A binder for this glycosyltransferase from Helicobacter faces a mixed chemical problem. The site offers a strand whose backbone can form hydrogen bonds with a partner, flanked by aromatic and aliphatic side chains and bordered by polar groups. One small protein must satisfy the backbone and shield the nonpolar surface from water in the same pose.

Target sequence: MHTPPHLDPTPLATYTLCPNDVHGGLRVQGHFKQKSQDKPLVSVLMATLNSQEFLEQTLTSIFVQDYPHLEIIVIDGGSNDQTLETLKRHSDRIDYFLSQKDSGIAEAFNKGVRLALGDYINFQGDGDGYLNHKALSQALEGVKGDW

Starting minibinder, 70 residues: RRRRRRFFKFTFGVDDDDEIVPGDNEIYVVIVDDDDDPGRSQPIILVPADINPRVLRLFLRFLLSWLRRR

The two are predicted to dock like this:
Amino acid sequence: MHTPPHLDPTPLATYTLCPNDVHGGLRVQGHFKQKSQDKPLVSVLMATLNSQEFLEQTLTSIFVQDYPHLEIIVIDGGSNDQTLETLKRHSDRIDYFLSQKDSGIAEAFNKGVRLALGDYINFQGDGDGYLNHKALSQALEGVKGDW
Amino acid sequence: RRRRRRFFKFTFGVDDDDEIVPGDNEIYVVIVDDDDDPGRSQPIILVPADINPRVLRLFLRFLLSWLRRR
């Protein structure tokens, strides 16, 4: 039975795999990020499909963020290029990735929302990632400084 | 001292017909600048994880139409 997001507020730890699905990352190794009293946790939710040319660059833009309280969730739409190999190579830095055939980027983001443990979610499609290493800390400073 | 306006808070809700209306769900957009190229900037969208799921679903429809243009 499919549970709509508004009816199930408890995040999933991982997805159950069908044949040909692949998952990995820190959560499969038993490691989960935790919210803290002092600083919000940000879930960076990325959707990929045949992203071999730019995925490393996008991941690097996340890895170099000076804001450390983040988790990285990648939902791949069933790539058949080097995308999945790139995700596997970074299994010690990505919190969770899932590769599963889908019908489009909206399905990928809906899957990722079910997994997010953060106080905030930032959505990333295939592309440039973050402009510089201060992007998340500047964004959070703006949110905090208002109130 | 008045802060420079580089931060936008959008508040909205959803009615029975799934239309966006005024409400108390918040989404934040912060404009980040490139220190090396002041003409370059990037909007960073932060969605609180406790947002109403119906609001999120409608917002993602809007966001995805923009993301597909790169």
């Amino acid at each position: 039975m499919h549970t709509p997001p508004h009816l199930d507020p408890t995040p999933l730890a991982t997805y159950t795999l069908c044949p040909n699905d692949v998952h990995g990352g820190l959560r499969v190794q038993g490691h989960f990020k935790q919210k803290s009293q002092d600083k919000p946790l940000v879930s960076v939710l990325m959707a990929t499909l045949n992203s071999q040319e730019f995925l490393e660059q996008t991941l690097t833009s996340i890895f170099v963020q000076d804001y450390p309280h983040l988790e990285i969730i990648v939902i791949d739409g069933g790539s058949n290029d080097q995308t999945l190999e790139t995700l596997k190579r970074h299994s010690d830095r990505i919190d969770y990735f899932l590769s599963q055939k889908d019908s489009g980027i909206a399905e990928a983001f809906n899957k990722g929302v079910r997994l997010a443990l953060g106080d905030y979610i930032n959505f990333q499609g295939d592309g440039d990632g973050y402009l510089n290493h201060k992007a998340l800390s500047q964004a959070l400073e703006g949110v905090k400084g208002d109130w | 001292r008045r802060r420079r306006r580089r931060f936008f808070k959008f508040t909205f809700g959803v009615d029975d017909d799934d239309e966006i209306v005024p409400g108390d769900n918040e989404i934040y957009v912060v404009i980040v600048d490139d220190d090396d190229d002041p003409g370059r900037s990037q909007p960073i969208i932060l969605v609180p994880a406790d947002i109403n799921p119906r609001v999120l679903r409608l917002f993602l429809r809007f966001l995805l139409s923009w993301l597909r243009r790169r």

All structures and outcomes below were predicted by a structural model and, however plausible, have not been checked by experiment.

At the start, the binder's fourth strand paired with the target backbone between Asp119 and Asn122. Its sheet covered target Tyr120 and Ala139, while its helix lay against target Phe109 and Phe123. Each trial made substitutions in the parent sequence, meaning the best binder so far, and was judged against it.

The first trial combined L46R and L56K. Binder Leu46, in the fourth strand, had touched target Tyr120, Ala139 and Leu140, and helical Leu56 had touched target Val113 and Phe123. The variant was much less likely to bind, by the model, and was discarded. No reliable complex emerged, probably because burying charges among nonpolar groups is costly.

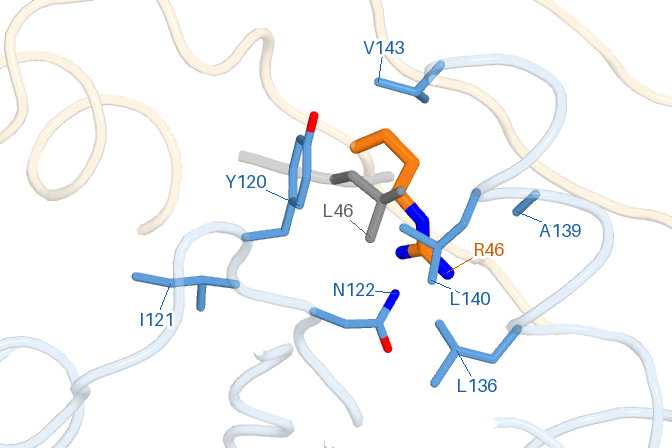
L46R near target Tyr120, Ala139 and Leu140, with the old side chain gray, the new one orange and target residues blue. Each close-up shows one of several predicted models, with close polar atoms joined by dashes; the text counts only contacts that most of the models share.

Trial 2 made P48F and A49Q where that strand ended. Binder Pro48 had rested on target Tyr120, and Ala49 had shared a backbone hydrogen bond with target Asp119. A much weaker binder was expected, so the parent sequence stayed. The variant could not be placed with confidence; the larger residues may have disturbed strand pairing.

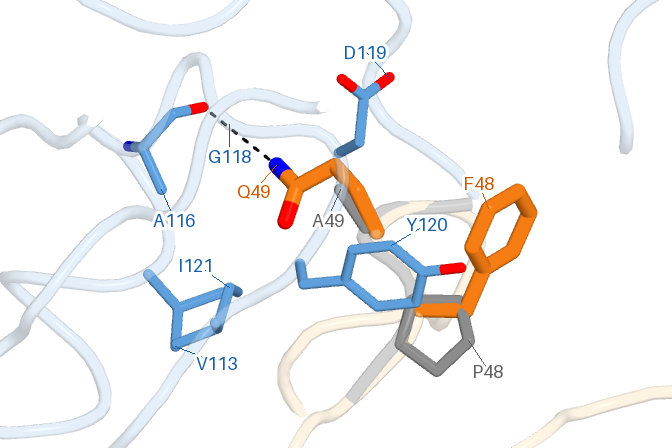
P48F and A49Q beside target Asp119 and Tyr120.

Trial 3 introduced F7H and F12L in the first strand. Binder Phe7 had contacted target Gly142, Val143, Asp146 and Trp147, whereas Phe12 had no stable contact. This design was expected to be a stronger binder and became the parent sequence. His7 retained target Gly142 and Trp147, Leu12 stayed off the interface, and binder Val30 gained target Gly142. These contacts did not clearly explain the gain.

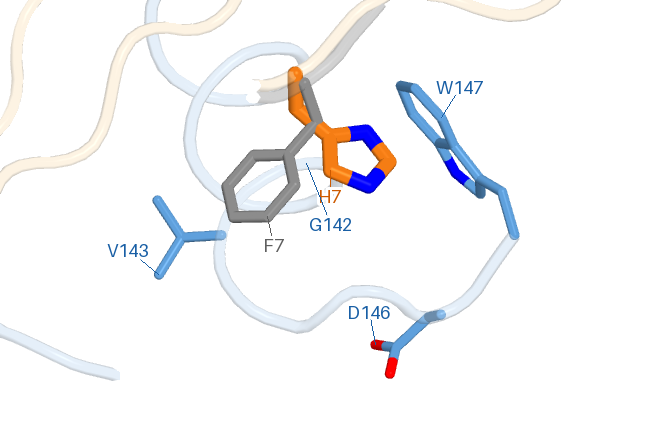
F7H beside target Gly142, Val143, Asp146 and Trp147.

Trial 4 paired A49L, at the loop residue bonded to target Asp119, with R69N, at a helix residue that only grazed the target. Predicted binding was essentially unchanged, and neither was kept. Leu49 preserved the backbone bond and reached target Ala116, Leu117, Gly118 and Ile121, while Asn69 made no lasting contact. Added contact need not improve a design.

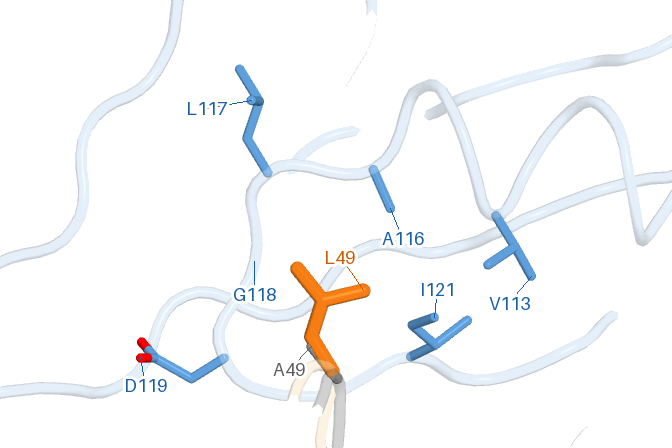
A49L near target Ala116, Leu117 and Asp119.

In trial 5, R5V replaced a loop residue lying on target Gln138, and V47I a strand residue bonded to target Ile121 and touching Phe123. The model found binding about as likely as before, and the parent sequence stood. Val5 only brushed Gln138, while Ile47 reproduced valine's contacts, as suits a similarly branched side chain.

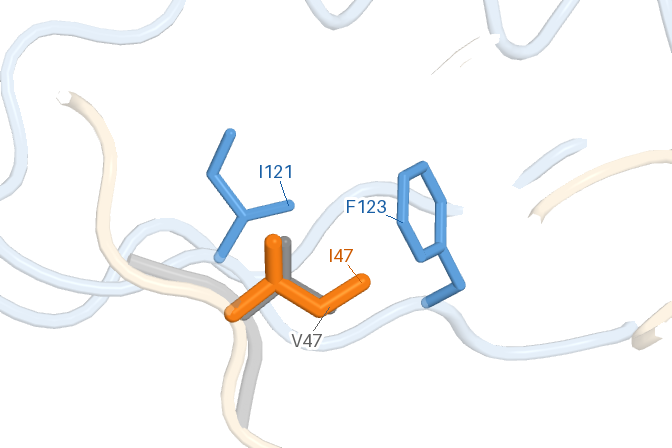
V47I beside target Ile121 and Phe123.

Trial 6 combined V32K and L56M. Binder Val32, in the third strand, had met target Ala135, Gln138 and Ala139; Leu56 had met target Val113 and Phe123. Expected to be a much weaker binder, the variant was dropped. Met56 kept its partners, but Lys32 traded its packing for a hydrogen bond to Gln138, plausibly a poor exchange, although methionine may also have contributed.

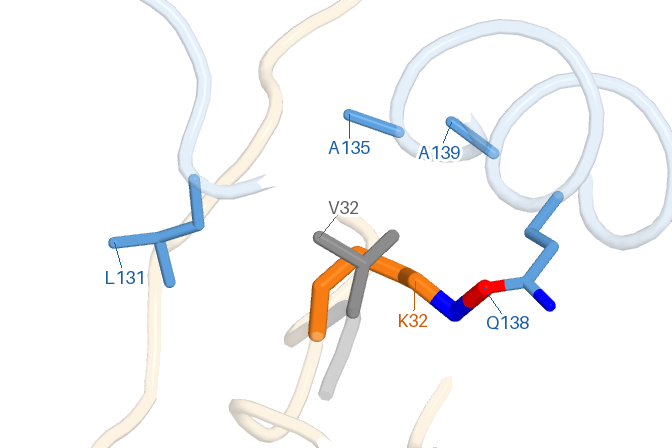
V32K beside target Ala135, Gln138 and Ala139.

Trial 7 made Q42R and L46A in the fourth strand. Binder Gln42 had hydrogen-bonded to the backbone of target Gly129 and Leu131, and Leu46 had filled the space by target Tyr120. Binding became far less likely in the model, and both were rejected. With no dependable pose, lost hydrogen bonds and an underfilled hollow were only possible explanations.

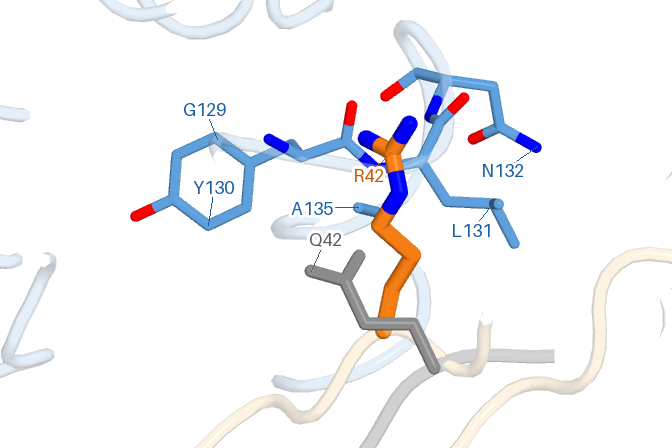
Q42R, laid onto the earlier design's pose, near target Gly129, Tyr130 and Leu131.

Trial 8 placed R68E and R69N at the helix end, where both arginines had skimmed the target around Asp126. The prediction hardly moved, and the parent sequence was retained. Neither new residue held a contact, though binder Arg70 formed a salt bridge with target Asp128. The replaced side chains apparently contributed little.

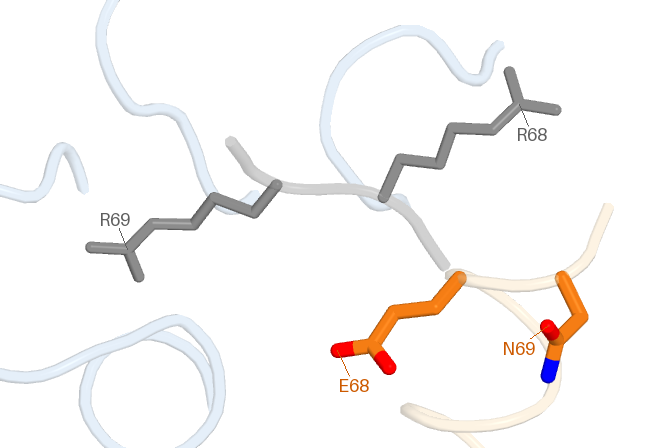
R68E and R69N, with the old binder laid onto the new pose and no target residue close enough to draw.

Trial 9 brought I44V and L64I. Binder Ile44, in the fourth strand, had touched target Tyr130 and Ala139, and helical Leu64 target Ile105 and Phe109. By the model this variant was more likely to bind, and both substitutions were carried forward. Val44 kept Ala139, Ile64 added target Ala106, and binder Arg70 paired with target Asp128. Either reshaped side chain may have improved the nonpolar fit.

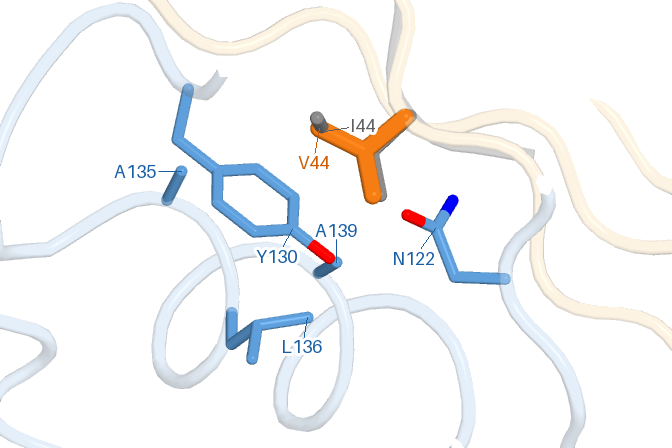
I44V near target Tyr130 and Ala139.

Trial 10 joined R3I, in a loop position without stable contacts, to V32F, where valine had touched target Ala135 and Gln138. The result was expected to be a weaker binder and was set aside. Ile3 reached target Leu131 and Phe32 kept valine's partners, but binder Val30 and Arg40 lost contacts, suggesting that the ring displaced its neighbors.

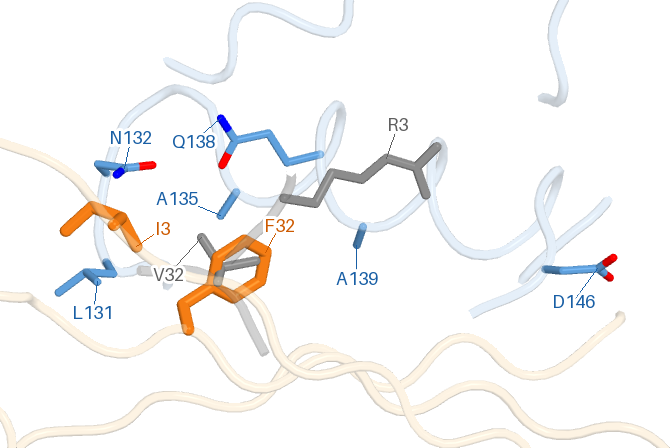
V32F and R3I with target Leu131, Ala135 and Gln138.

In trial 11, D34Q altered a loop residue on target Leu131, and L46Y the leucine among target Tyr120, Ala139, Leu140 and Val143. The model made binding much less likely, and neither was adopted. No trustworthy pose was found; tyrosine may have been too large for leucine's place.

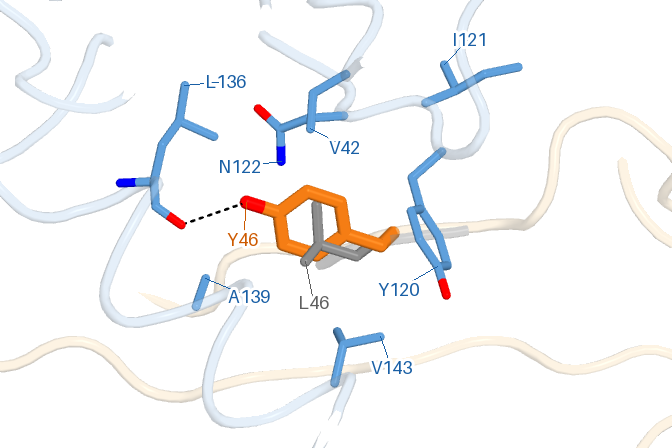
L46Y near target Tyr120, Ala139 and Val143.

Trial 12 combined the same L46Y with L60Y, at a helical leucine against target Phe109 and Phe123. This too was expected to be a much weaker binder and was discarded. Tyr46 hydrogen-bonded to the backbone of target Leu136, and Tyr60 to target Asn110, but binder Ile64 lost target Ala106 and Phe109. The rings probably won their contacts at the expense of the surrounding fit.

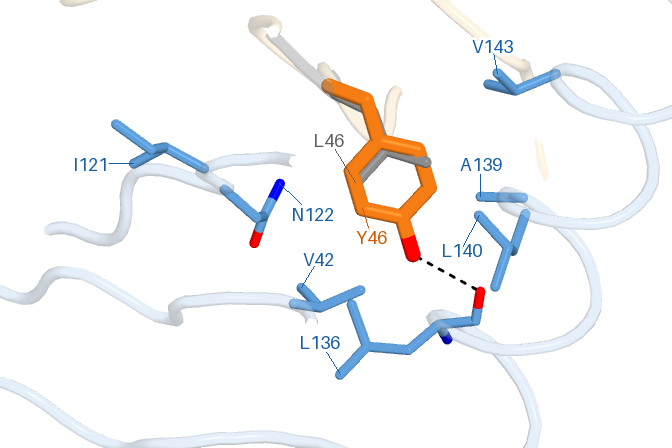
L46Y among target Val42, Leu136 and Leu140.

Trial 13 made V30T and L67M. Binder Val30, in the third strand, had touched target Ala139 and Gly142, and helical Leu67 target Phe109. A stronger binder was expected, and this became the parent sequence. Thr30 lay on target Gln138 and Ala139, while Met67 spanned target Phe109, Phe123 and Gly125. Flexible methionine may suit that aromatic patch, and threonine its partly polar surroundings, but their effects were not separated.

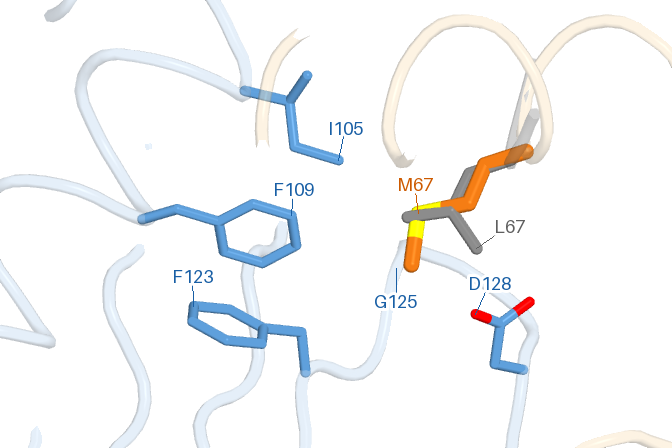
L67M near target Phe109, Phe123 and Gly125.

Trial 14 paired V32F, facing target Ala135 and Gln138, with I45A, at a strand residue whose backbone bonded to target Asn122. The variant was less likely to bind, by the model, and was not kept. Both positions held their contacts, but binder Asp33 lost its hydrogen bond to target Asn132, and binder Thr30 and Arg40 lost packing. As in trial 10, crowding at position 32 was plausible.

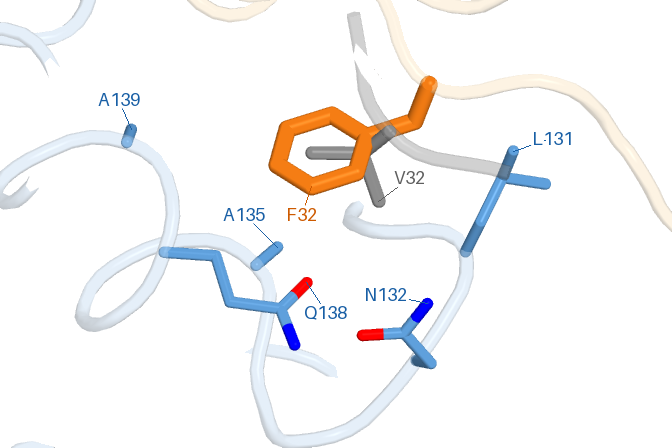
V32F near target Asn132, Ala135 and Gln138.

Trial 15 introduced S41T, at a strand residue grazing target Leu131, and L56R, at the leucine on target Val113 and Phe123. Predicted binding weakened, leaving the parent sequence in place. Thr41 behaved like serine, whereas Arg56 lost Phe123, suggesting that a charged side chain covered this patch poorly.

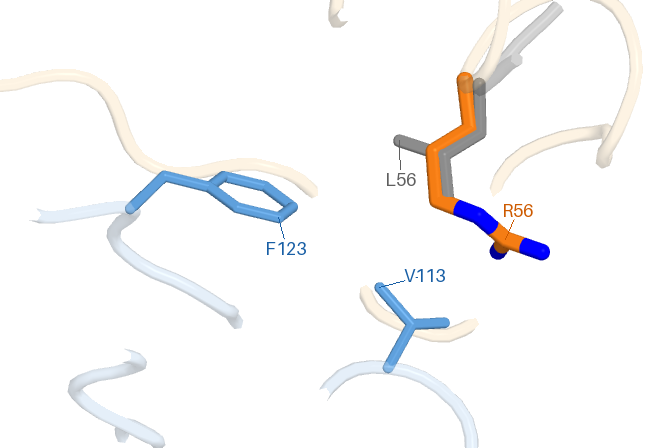
L56R beside target Val113 and Phe123.

Trial 16 made the loop substitutions D35Y and R40K. Binder Asp35 had brushed target Asn132, and Arg40 had leaned on target Leu131. Neither stronger nor weaker binding was expected, so both were left behind. Tyr35 touched target Asn132 and Lys134 and hydrogen-bonded to Gln138, while Lys40 largely withdrew from Leu131. Gain and loss may have cancelled.

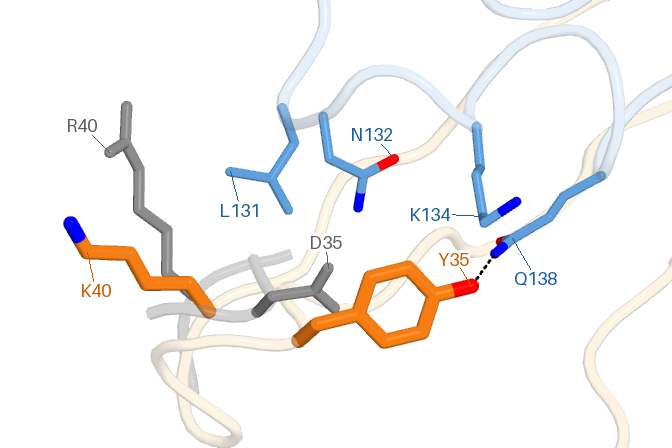
D35Y and R40K near target Leu131, Asn132, Lys134 and Gln138.

In trial 17, R3I and R69S replaced loop and helix arginines that lacked stable target contacts. The modelled chance of binding stayed about level, and the parent sequence remained. Neither new residue engaged the target, which probably explained the indifference.

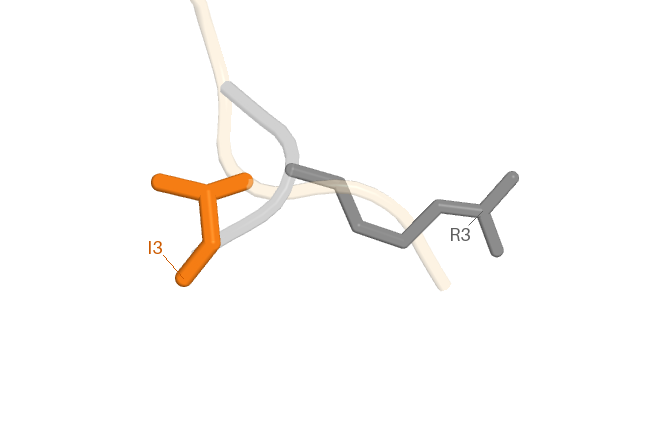
R3I, with no target residue near enough to be shown.

Trial 18 combined Q42G, at the glutamine bonded to target Gly129 and Leu131, with M67W, at the methionine on target Phe109, Phe123 and Gly125. The design was expected to be a weaker binder and was rejected. Gly42 lost the hydrogen bonds, and Trp67 touched target Ile105 and Gly125 but neither phenylalanine. Either loss could account for the decline.

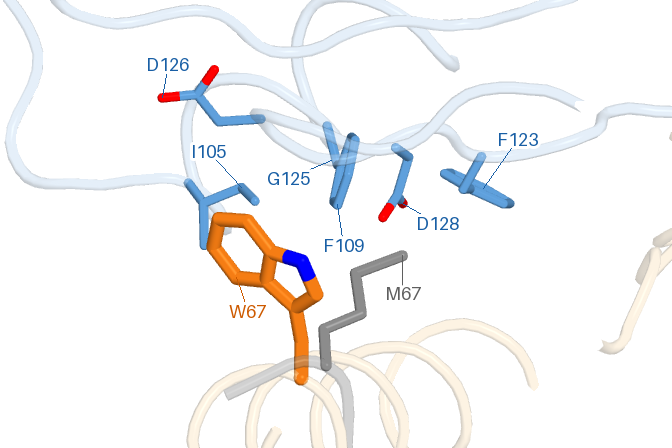
M67W near target Ile105, Phe109, Phe123 and Gly125.

Trial 19 made Q42A and L46A, shortening that same glutamine and the leucine on target Tyr120, Ala139 and Leu140. By the model, binding was far less likely, and neither was retained. No convincing complex formed, presumably because alanine could supply neither glutamine's hydrogen bonds nor leucine's bulk.

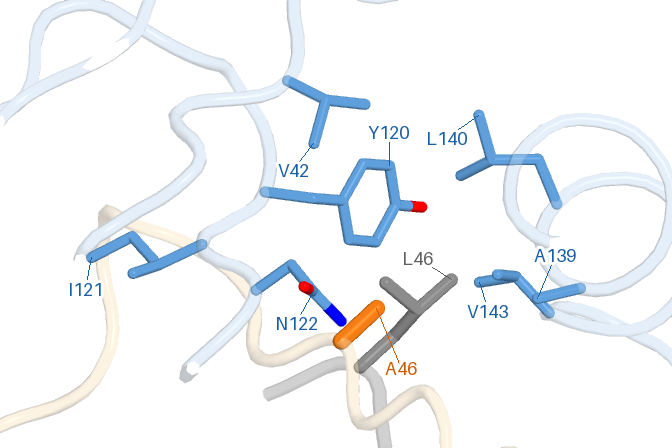
L46A near target Tyr120, Ala139 and Leu140.

The best design was that of trial 13, carrying F7H, F12L, V30T, I44V, L64I and L67M. It was expected to be a much stronger binder than the starting design, and its interface was predicted with confidence.

Final sequence: RRRRRRHFKFTLGVDDDDEIVPGDNEIYVTIVDDDDDPGRSQPVILVPADINPRVLRLFLRFLISWMRRR

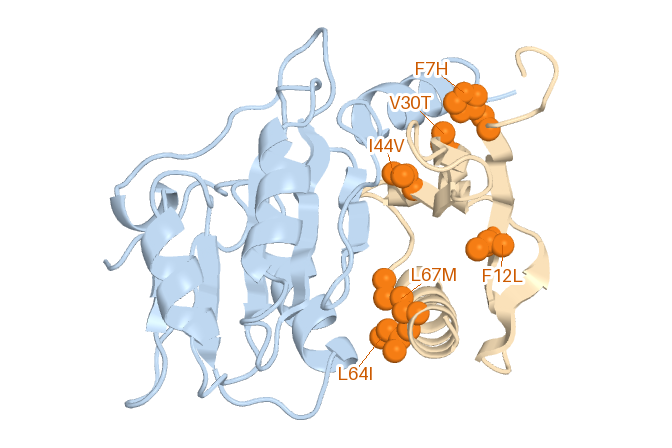
The final complex, with the target pale blue, the binder pale orange and side chains that differ from the start as orange spheres.

The predictions favor a binder strand whose backbone at positions 45, 47 and the adjoining 49 bonds to target Asn122, Ile121 and Asp119. Along it, they favor glutamine at 42 to reach the backbone of target Gly129 and Leu131, and leucine at 46 against target Tyr120, Ala139 and Leu140. Compact, branched residues at binder positions 30, 32 and 44 suit the target helix around Ala139. On the binder's helix, leucines at 56 and 60, isoleucine at 64 and methionine at 67 cover the patch around target Phe109 and Phe123.

Because substitutions came in pairs, these individual preferences remain inferences. The predictions argue against positive charge at binder positions 32, 46 and 56, large rings at 32, 46, 48, 60 and 67, and shortening Gln42 or Leu46. They favor closely fitting side chains in the center of the site, and gave little reward for extra contacts at its rim.